A binder for this site has to satisfy the backbone hydrogen bonds of an exposed β-strand edge, cover the hydrophobic patches on either side, and accommodate the charged residues around the rim. The target is a PIN domain-containing protein from Cyanophyceae.

Target sequence: MNPVFVDTFYWIALANPRDAWHVRTQEIHKSLMQTKLITTDEVLTEFVNYFSTAGRYTRSGIYQLAQSILQNDRVQVIPQTRESFLGGLTLYSQRFDKGYSLTDCISMQTMSQLEIIGGY

Starting minibinder, 66 residues: KEDYLVLLGVRRPKASEKKLKKIFNDLIESLLEMPPGVELASVEAGFRPINEYWTSWNGIVVFERK

Backbone model:
């Protein structure tokens, strides 16, 4: 199976049993056990930051989950680089007419560069 | 034809469901414009109220290579 790109919502939904997408995301996670997942440092940053206002117990659990993601050999976390940041920022500047975040732009660039969609 | 699965989400503080859905659809259109080209095969998507301050539009998106 081709690698699957996962955005911030996937990690948030997996981590929070009360998330409206928790059950559906768990089903997807189980179905993808033999599949390489691709995400980015920027996505993980958004994921961890989402829980910034939670209590210390929750924040500690999110740290441990982030570490387990980084150590999971079926998850490729694309590192933030100067190139990824500047490339994402260029795309951002080309699409001021859209409501894209910088993270959205970096994710689109990453998917194209890894040939997950349409790229070389 | 190869299938490409993307788990895509748009999250913005205090944004309306309509605005989030538009941004999400625009992201799909931008991805469809990337060479060598893919077709949209399916979308399973919906609004997700996280709390009154943070909301998102999340989707399971399948593309096919032309």
């Amino acid at each position: 199976m081709n690698p699957v790109f996962v955005d911030t919502f996937y990690w948030i939904a997996l981590a929070n049993p009360r998330d409206a997408w928790h059950v559906r995301t768990q089903e997807i996670h189980k179905s993808l056990m033999q599949t390489k997942l691709i995400t980015t440092d920027e996505v993980l940053t958004e994921f961890v930051n989402y829980f910034s206002t939670a209590g210390r117990y929750t924040r500690s659990g999110i740290y441990q989950l982030a570490q387990s993601i980084l150590q999971n050999d079926r998850v490729q976390v694309i590192p933030q680089t100067r190139e990824s940041f500047l490339g994402g920022l260029t795309l951002y500047s080309q699409r001021f007419d859209k409501g894209y975040s910088l993270t959205d732009c970096i994710s689109m660039q990453t998917m194209s560069q890894l040939e997950i969609i349409g790229g070389y | 034809k190869e299938d490409y699965l993307v788990l895509l989400g748009v999250r913005r503080p205090k944004a309306s469901e309509k605005k989030l859905k538009k941004i999400f659809n625009d992201l799909i259109e931008s991805l469809l414009e990337m060479p060598p080209g893919v077709e949209l095969a399916s979308v399973e998507a919906g609004f997700r109220p996280i709390n009154e301050y943070w909301t998102s539009w999340n989707g399971i998106v399948v593309f096919e290579r032309k």

Every complex here is a computed model, and every binding outcome is a prediction drawn from it, with nothing measured.

At the start, the binder's first strand pairs with the target's strand through the backbones of binder Leu7 and Gly9. The binder's helix lies over target Tyr100, Met108 and Met111, while its second and third strands reach target Phe9, Trp21 and Arg24. Swaps are always in the binder, and each round is compared with the working design, meaning the best sequence so far.

Round 1 tries Leu8→Met in the first strand and gives a poorer predicted binder. Both side chains only graze target Asp7 and Phe9, so the contacts do not explain the drop. Methionine's extra flexibility may suit the binder's own packing less well. Leu8 stays.

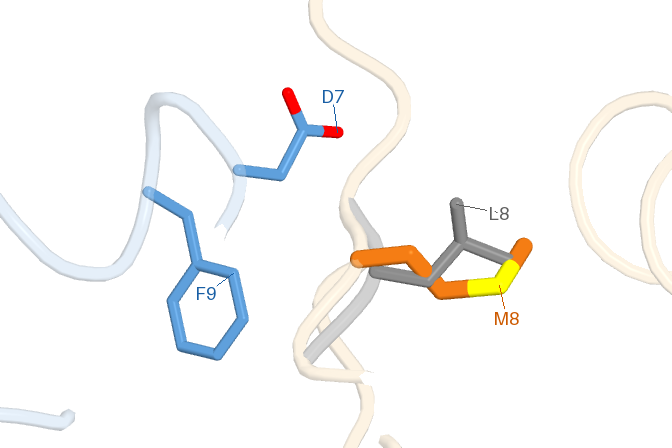
Leu8→Met beside target Asp7 and Phe9, with the old side chain gray, the new one orange and target residues blue. Each close-up shows one of several predicted models, with close polar atoms joined by dashes; the description keeps to bonds found in a majority of the models.

Round 2, Val6→Tyr/Glu44→Trp, is far inferior by the score. On the first strand, tyrosine keeps valine's contact with target Met111 and adds target Phe5. On the second, tryptophan lies against target Trp21 and Arg24 but gives up glutamate's salt bridge to that arginine. Binder Leu5 and Ile60 also lose packing. Crowding or the missing charge pair could be responsible, and neither swap is kept.

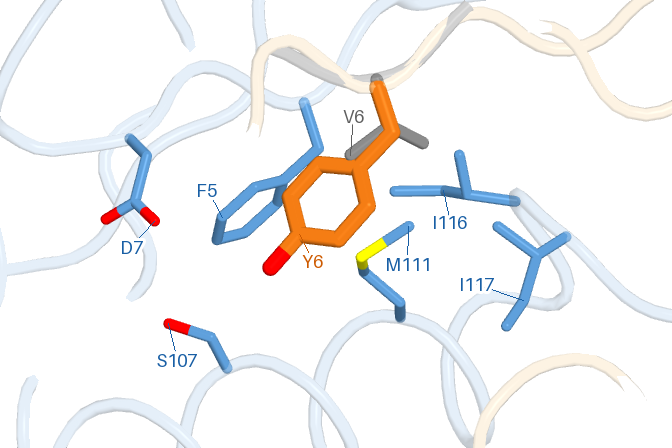
Val6→Tyr among target Phe5, Met111, Ile116 and Ile117.

Round 3 combines Ile23→Thr/Asn58→Arg, and the result is a much poorer predicted binder. In the helix, threonine still touches target Gly99 and Tyr100. On the third strand, arginine retains contact with target Phe9 and Trp21 and adds a salt bridge to target Asp19. However, backbone hydrogen bonds from binder Asp3 to target Asn2 and from binder Leu7 to target Asp7 disappear. Weaker strand pairing may outweigh the gains, though neither swap can be blamed alone.

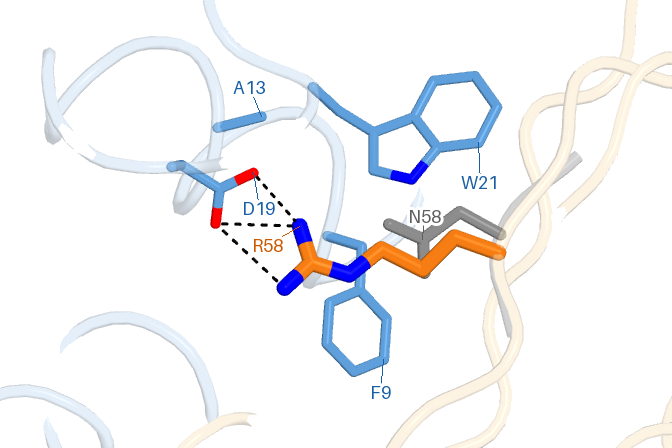
Asn58→Arg with target Phe9, Ala13, Asp19 and Trp21.

In round 4, Ile23→Asn by itself is far inferior by the score. Isoleucine rests on target Gly99 and Tyr100, whereas the asparagine variant cannot be placed reliably on the target. A polar side chain with low helix propensity plausibly removes nonpolar packing and unsettles the helix.

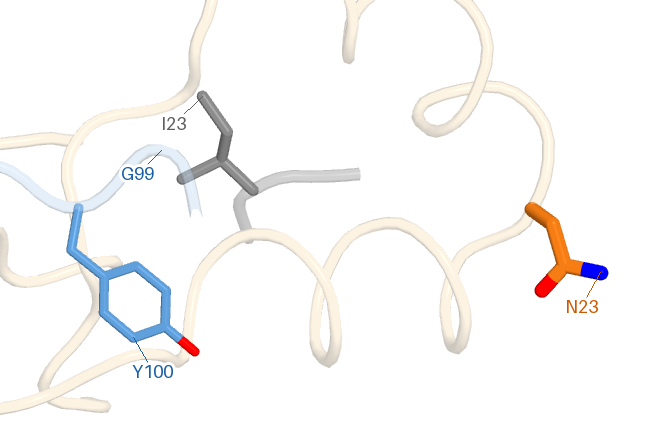
Ile23→Asn laid onto the working design's pose, near target Gly99 and Tyr100.

Gly9→His, in round 5, makes a much poorer predicted binder. The backbone hydrogen bond to target Asp7 survives, and the new ring presses against target Asp7, Thr8 and Phe9. The binder shifts, separating its Tyr4 from target Asn2 and its Leu7 from target Ile28. Glycine probably allows a close approach that the ring obstructs.

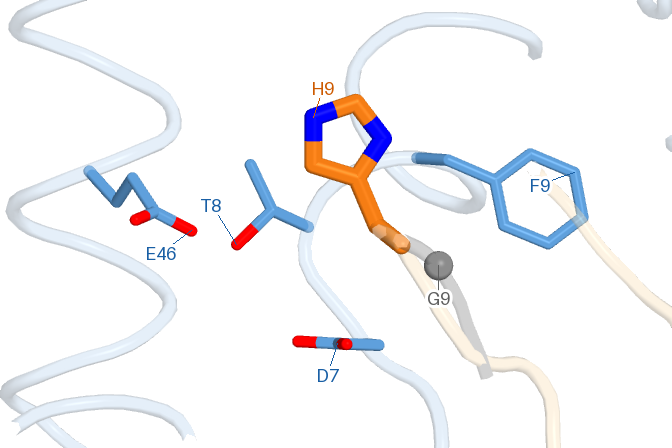
Gly9→His with target Asp7, Thr8, Phe9 and Glu46.

Round 6 tests Arg11→Lys, which is about level by the score. This first-strand arginine pairs with target Glu46 and leans on target Tyr50. Lysine touches target Ile12 instead, while binder Asn51 picks up a hydrogen bond to Tyr50. The changes may offset each other, or the salt bridge may be worth little. The working design keeps arginine.

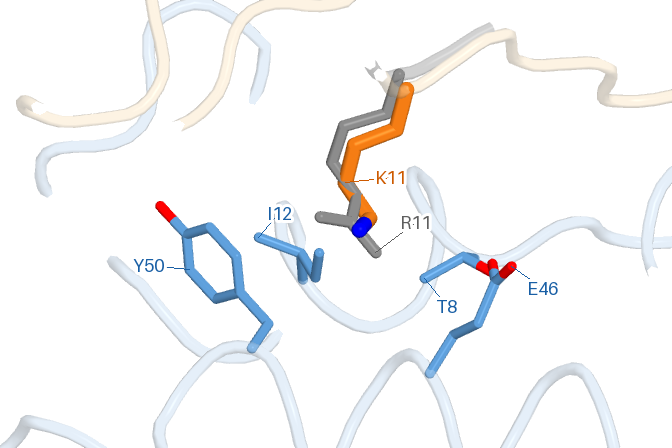
Arg11→Lys among target Thr8, Ile12, Glu46 and Tyr50.

With Trp54→Tyr in round 7, predicted binding is essentially unchanged. Tryptophan reaches from the third strand to target Tyr50, while the smaller ring finds no consistent partner on the target. That aromatic contact seems to contribute little, but with no gain, the swap is not adopted.

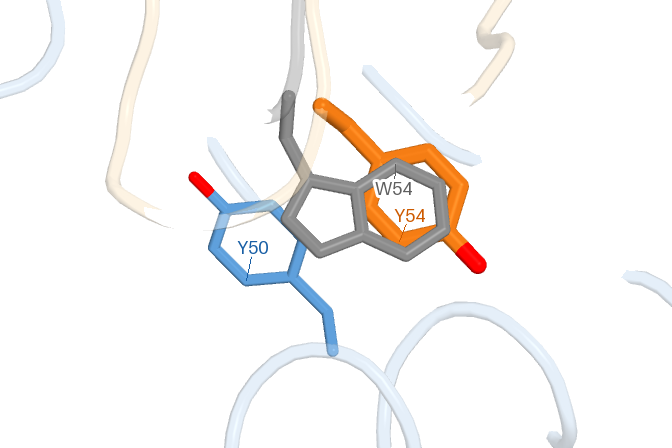
Trp54→Tyr shown with target Tyr50.

Round 8, Arg12→Lys, yields neither a better nor a poorer predicted binder. Lysine preserves the hydrogen bond to the backbone of target Gly99 but loses the salt bridge to target Asp104, and binder Arg11 loses its own to target Glu46. Such pairs may barely repay the cost of shedding water. Arg12 remains.

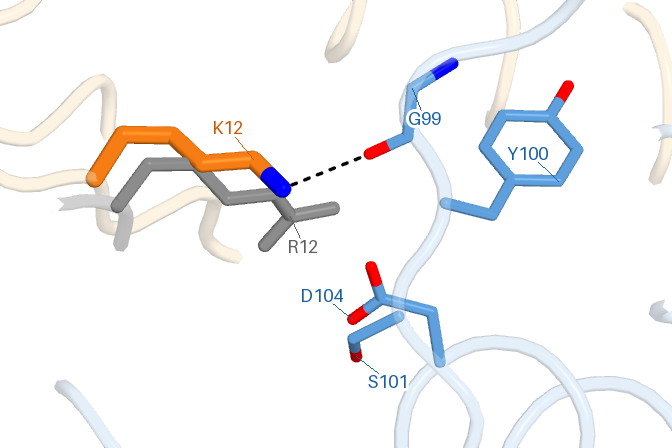
Arg12→Lys near target Gly99, Tyr100, Ser101 and Asp104.

Round 9 brings Ile23→Trp, which is inferior by the score. Tryptophan touches target Gly99 but loses isoleucine's contact with target Tyr100, and a new salt bridge from binder Glu29 to target Lys98 does not rescue it. Together with the polar replacements, this suggests that position 23 needs moderate size as well as hydrophobicity.

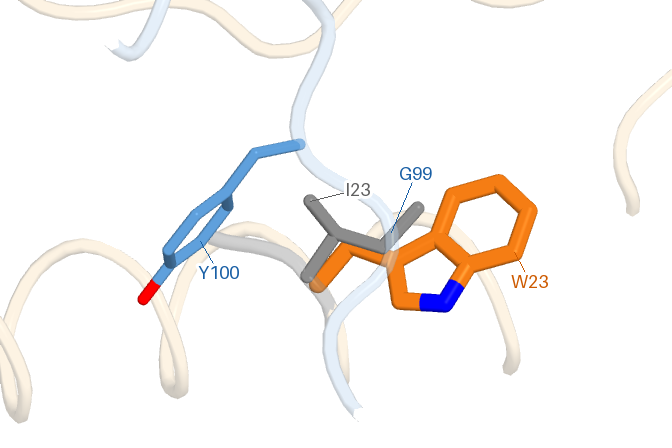
Ile23→Trp beside target Gly99 and Tyr100.

Asp26→Thr in round 10 produces a far poorer predicted binder. From the helix, aspartate lies against target Lys98 and Tyr100, pairs with the lysine's charge, and has a backbone-mediated hydrogen bond with the tyrosine. The variant has no trustworthy docked arrangement to inspect. Losing the charge and placing a β-branched residue in a helix are both plausible causes.

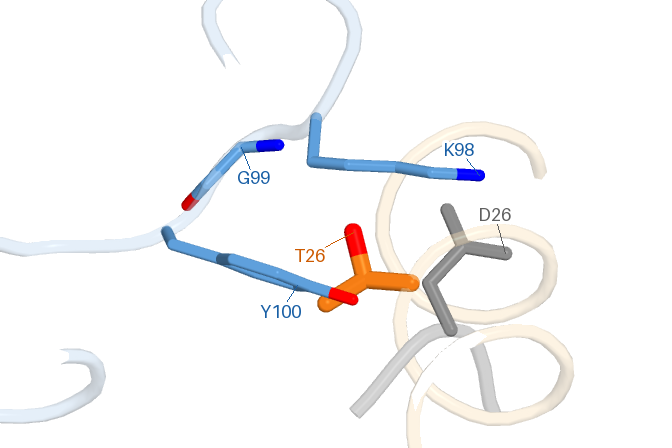
Asp26→Thr overlaid on the working design's pose, with target Lys98, Gly99 and Tyr100.

Round 11 pairs Arg11→Tyr/Gly37→Gln and is far inferior by the score. Arg11 contacts target Glu46 and Tyr50 in the working design, while Gly37 sits in a loop with no lasting target contact. The variant's placement is too uncertain to assign contacts. Tyrosine may fit badly, or the loop may need glycine's backbone freedom, and this round cannot distinguish the two.

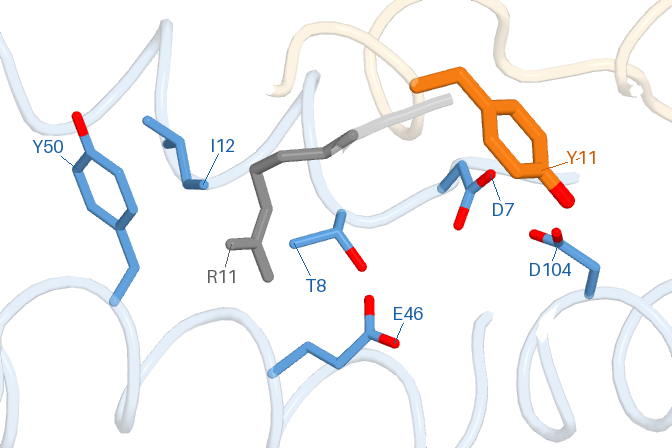
Arg11→Tyr superimposed on the working design's pose, near target Thr8, Ile12, Glu46 and Tyr50.

In round 12, Leu7→Trp gives a poorer predicted binder. Leucine sits among target Val6, Phe9, Tyr10 and Ile28, with its backbone paired to target Phe5 and Asp7. Tryptophan keeps all of this and extends to target Trp21 and Thr25, but binder Asn58 loses Trp21 and binder Leu5 loses target Leu32. The larger ring appears to gain contacts at its neighbours' expense.

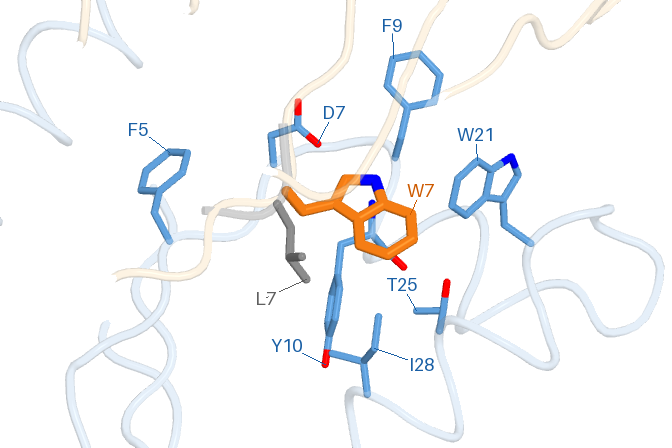
Leu7→Trp among target Phe9, Tyr10, Trp21, Thr25 and Ile28.

Round 13, Leu7→Ile, is inferior by the score. Backbone pairing holds, but the side chain exchanges target Ile28 for target Val4. Since the two residues are isomers, shape is the likely issue: branching nearer the backbone seems to leave isoleucine short of the target helix.

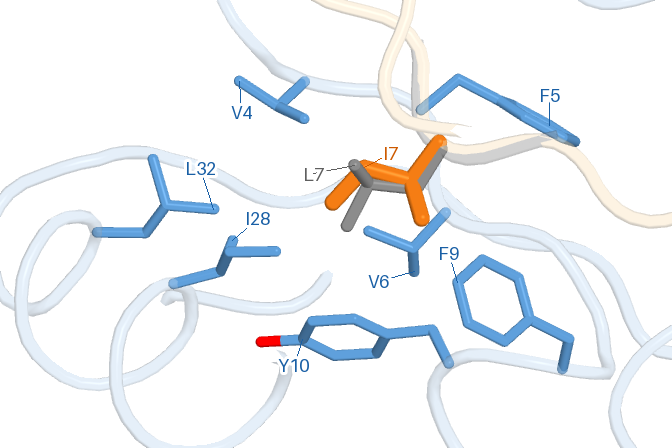
Leu7→Ile with target Val4, Val6, Phe9, Tyr10 and Ile28.

Round 14 tries Leu7→Ser, and it too is a poorer predicted binder. Serine hydrogen-bonds to target Asp7, but the backbone pairing with that residue goes, along with packing against target Phe9 and Ile28. A small polar group probably underfills this hydrophobic patch. The working design is still the starting sequence.

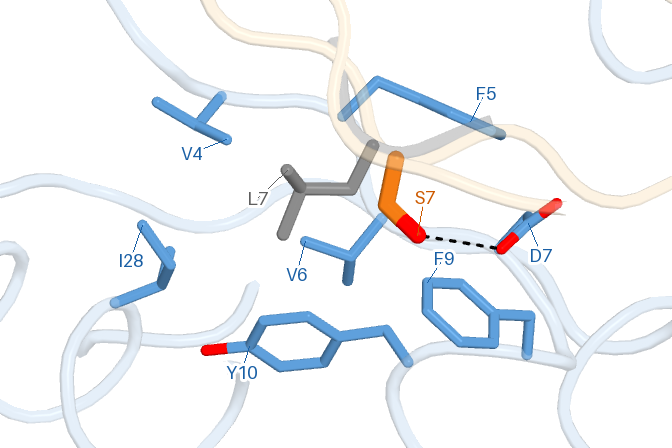
Leu7→Ser with target Val6, Asp7, Phe9, Tyr10 and Ile28.

Round 15 tries Ile50→Glu, which is superior by the score. In this binder loop, isoleucine rests against target Tyr50, whereas glutamate only brushes it, and the salt bridge from binder Arg11 to target Glu46 also goes. The contacts do not account for the gain, although a charged residue may suit a partly exposed loop better. Glu50 enters the working design.

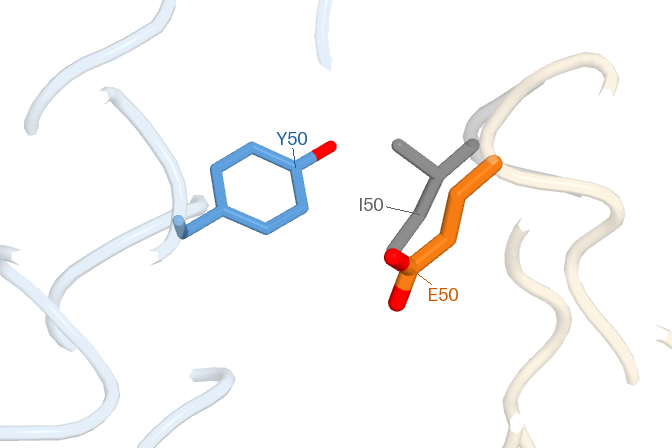
Ile50→Glu next to target Tyr50.

Tyr4→Leu/Arg65→Trp, in round 16, makes a much poorer predicted binder. On the first strand, tyrosine spans target Asn2, Ile117 and Gly118, while leucine reaches only Asn2. At the end of the third strand, arginine skims target Gly118 and Gly119, and tryptophan merely skims target Glu115 and Ile117. A looser hold on the target's C-terminal tail is a reasonable explanation, but either swap could contribute, and both are dropped.

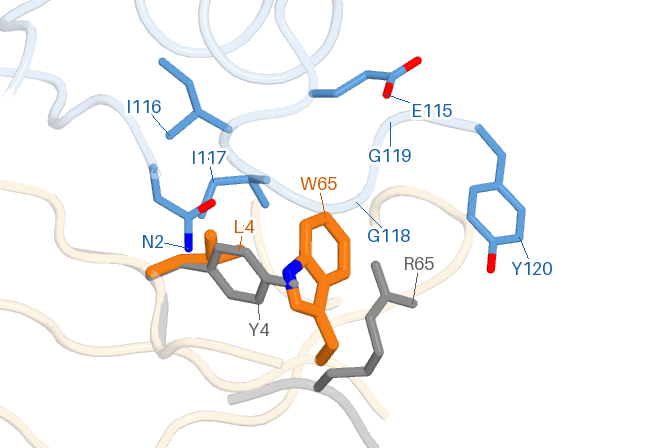
Tyr4→Leu/Arg65→Trp with target Asn2 and the stretch from Glu115 to Tyr120.

Round 17, Arg11→Trp/Val38→Ser, comes out far inferior by the score. Tryptophan keeps the contact with target Tyr50 and adds target Thr8. On the second strand, serine loses valine's packing against target Ile117, and binder Tyr4 loses Ile117 too. Uncovering that isoleucine may be costly, though the bulky ring at position 11 could also be at fault. Neither swap carries forward.

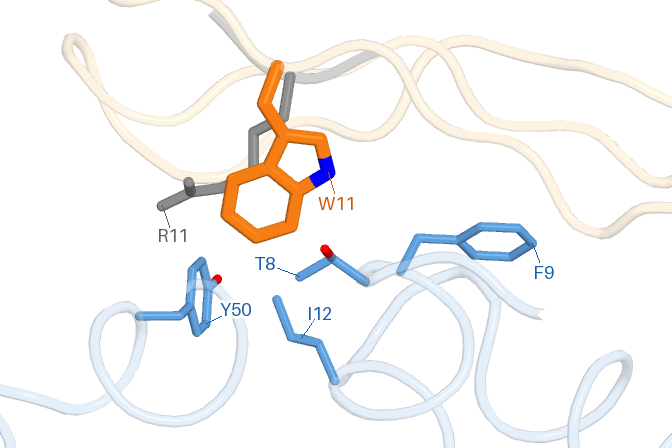
Arg11→Trp near target Thr8, Phe9, Ile12 and Tyr50.

In round 18, Ser30→Glu gives a better predicted binder. This helix serine touches and hydrogen-bonds to target Tyr100. Glutamate does the same, while also lying against target Met108 and Arg95 and forming a salt bridge with the arginine. Its length probably lets it combine packing with charge pairing, outweighing a lost backbone hydrogen bond between binder Leu27 and target Tyr100. Glu30 joins Glu50 in the working design.

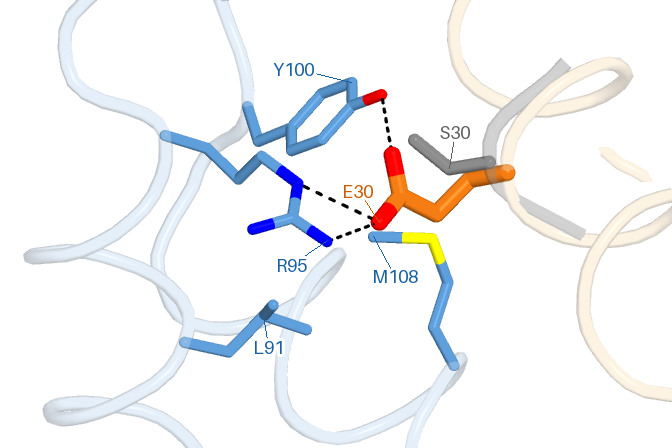
Ser30→Glu among target Leu91, Arg95, Tyr100 and Met108.

Round 19 combines Pro35→His/Arg48→Asn and is superior by the score. In the loop after the helix, proline touches target Ile117 and Gly118. Histidine contacts target Ser112 and Ile117 and hydrogen-bonds to the Ile117 backbone, which proline's side chain cannot do. On the second strand, asparagine replaces arginine's salt bridge to target Asp19 with a hydrogen bond, and packs against target Trp21 instead of Ala20. Binder Glu50 and Asn51 gain hydrogen bonds to target Tyr50, although Glu50 also nears the like charge of Asp19. The new hydrogen bonds may explain the gain, but the credit cannot be divided. Both swaps are kept.

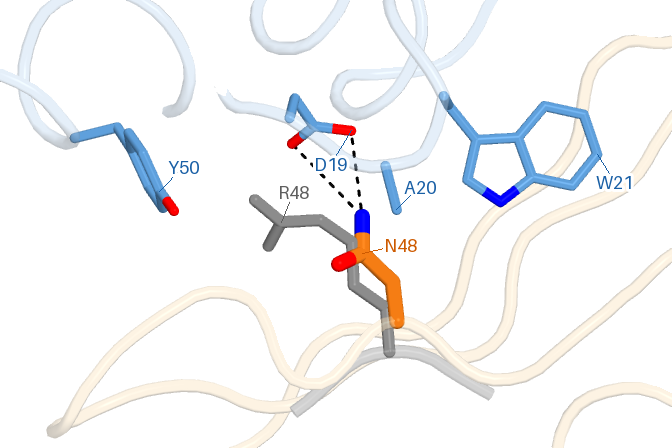
Arg48→Asn with target Asp19, Ala20, Trp21 and Tyr50.

The best design overall carries Ser30→Glu/Pro35→His/Arg48→Asn/Ile50→Glu. It is a far better predicted binder than the start, and its interface is modelled with confidence.

Final sequence: KEDYLVLLGVRRPKASEKKLKKIFNDLIEELLEMHPGVELASVEAGFNPENEYWTSWNGIVVFERK

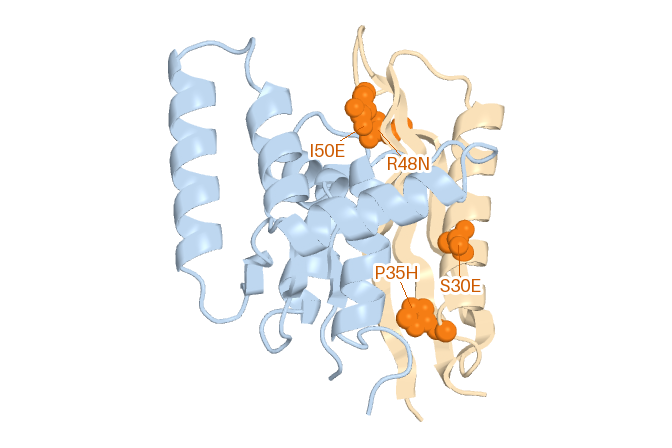
The whole final complex, with the target pale blue, the binder pale orange and side chains that differ from the start as orange spheres.

For this target, the predictions favor a closely paired first strand, with leucine at binder position 7 and glycine at 9. Larger, smaller and differently branched residues all do worse at 7. Along the helix, they favor a medium-sized hydrophobe at 23, aspartate at 26, and a glutamate at 30 that reaches target Arg95 while holding target Tyr100. Binder Leu27, Leu31 and Met34 cover target Met108 in the model, though they are never varied.

Around target Ile117, the favored design keeps binder Tyr4 and Val38 and adds a hydrogen-bonding histidine at 35. Near target Asp19 and Tyr50, it uses asparagine at 48 and glutamate at 50. Of these, only Glu50 is tested alone. Conservative swaps at binder positions 11, 12 and 54 make little difference.

The predictions argue against crowding the paired strand with rings, putting polar residues at binder positions 7 or 23, and accepting extra side-chain contacts at the cost of backbone pairing or neighbouring hydrophobic packing.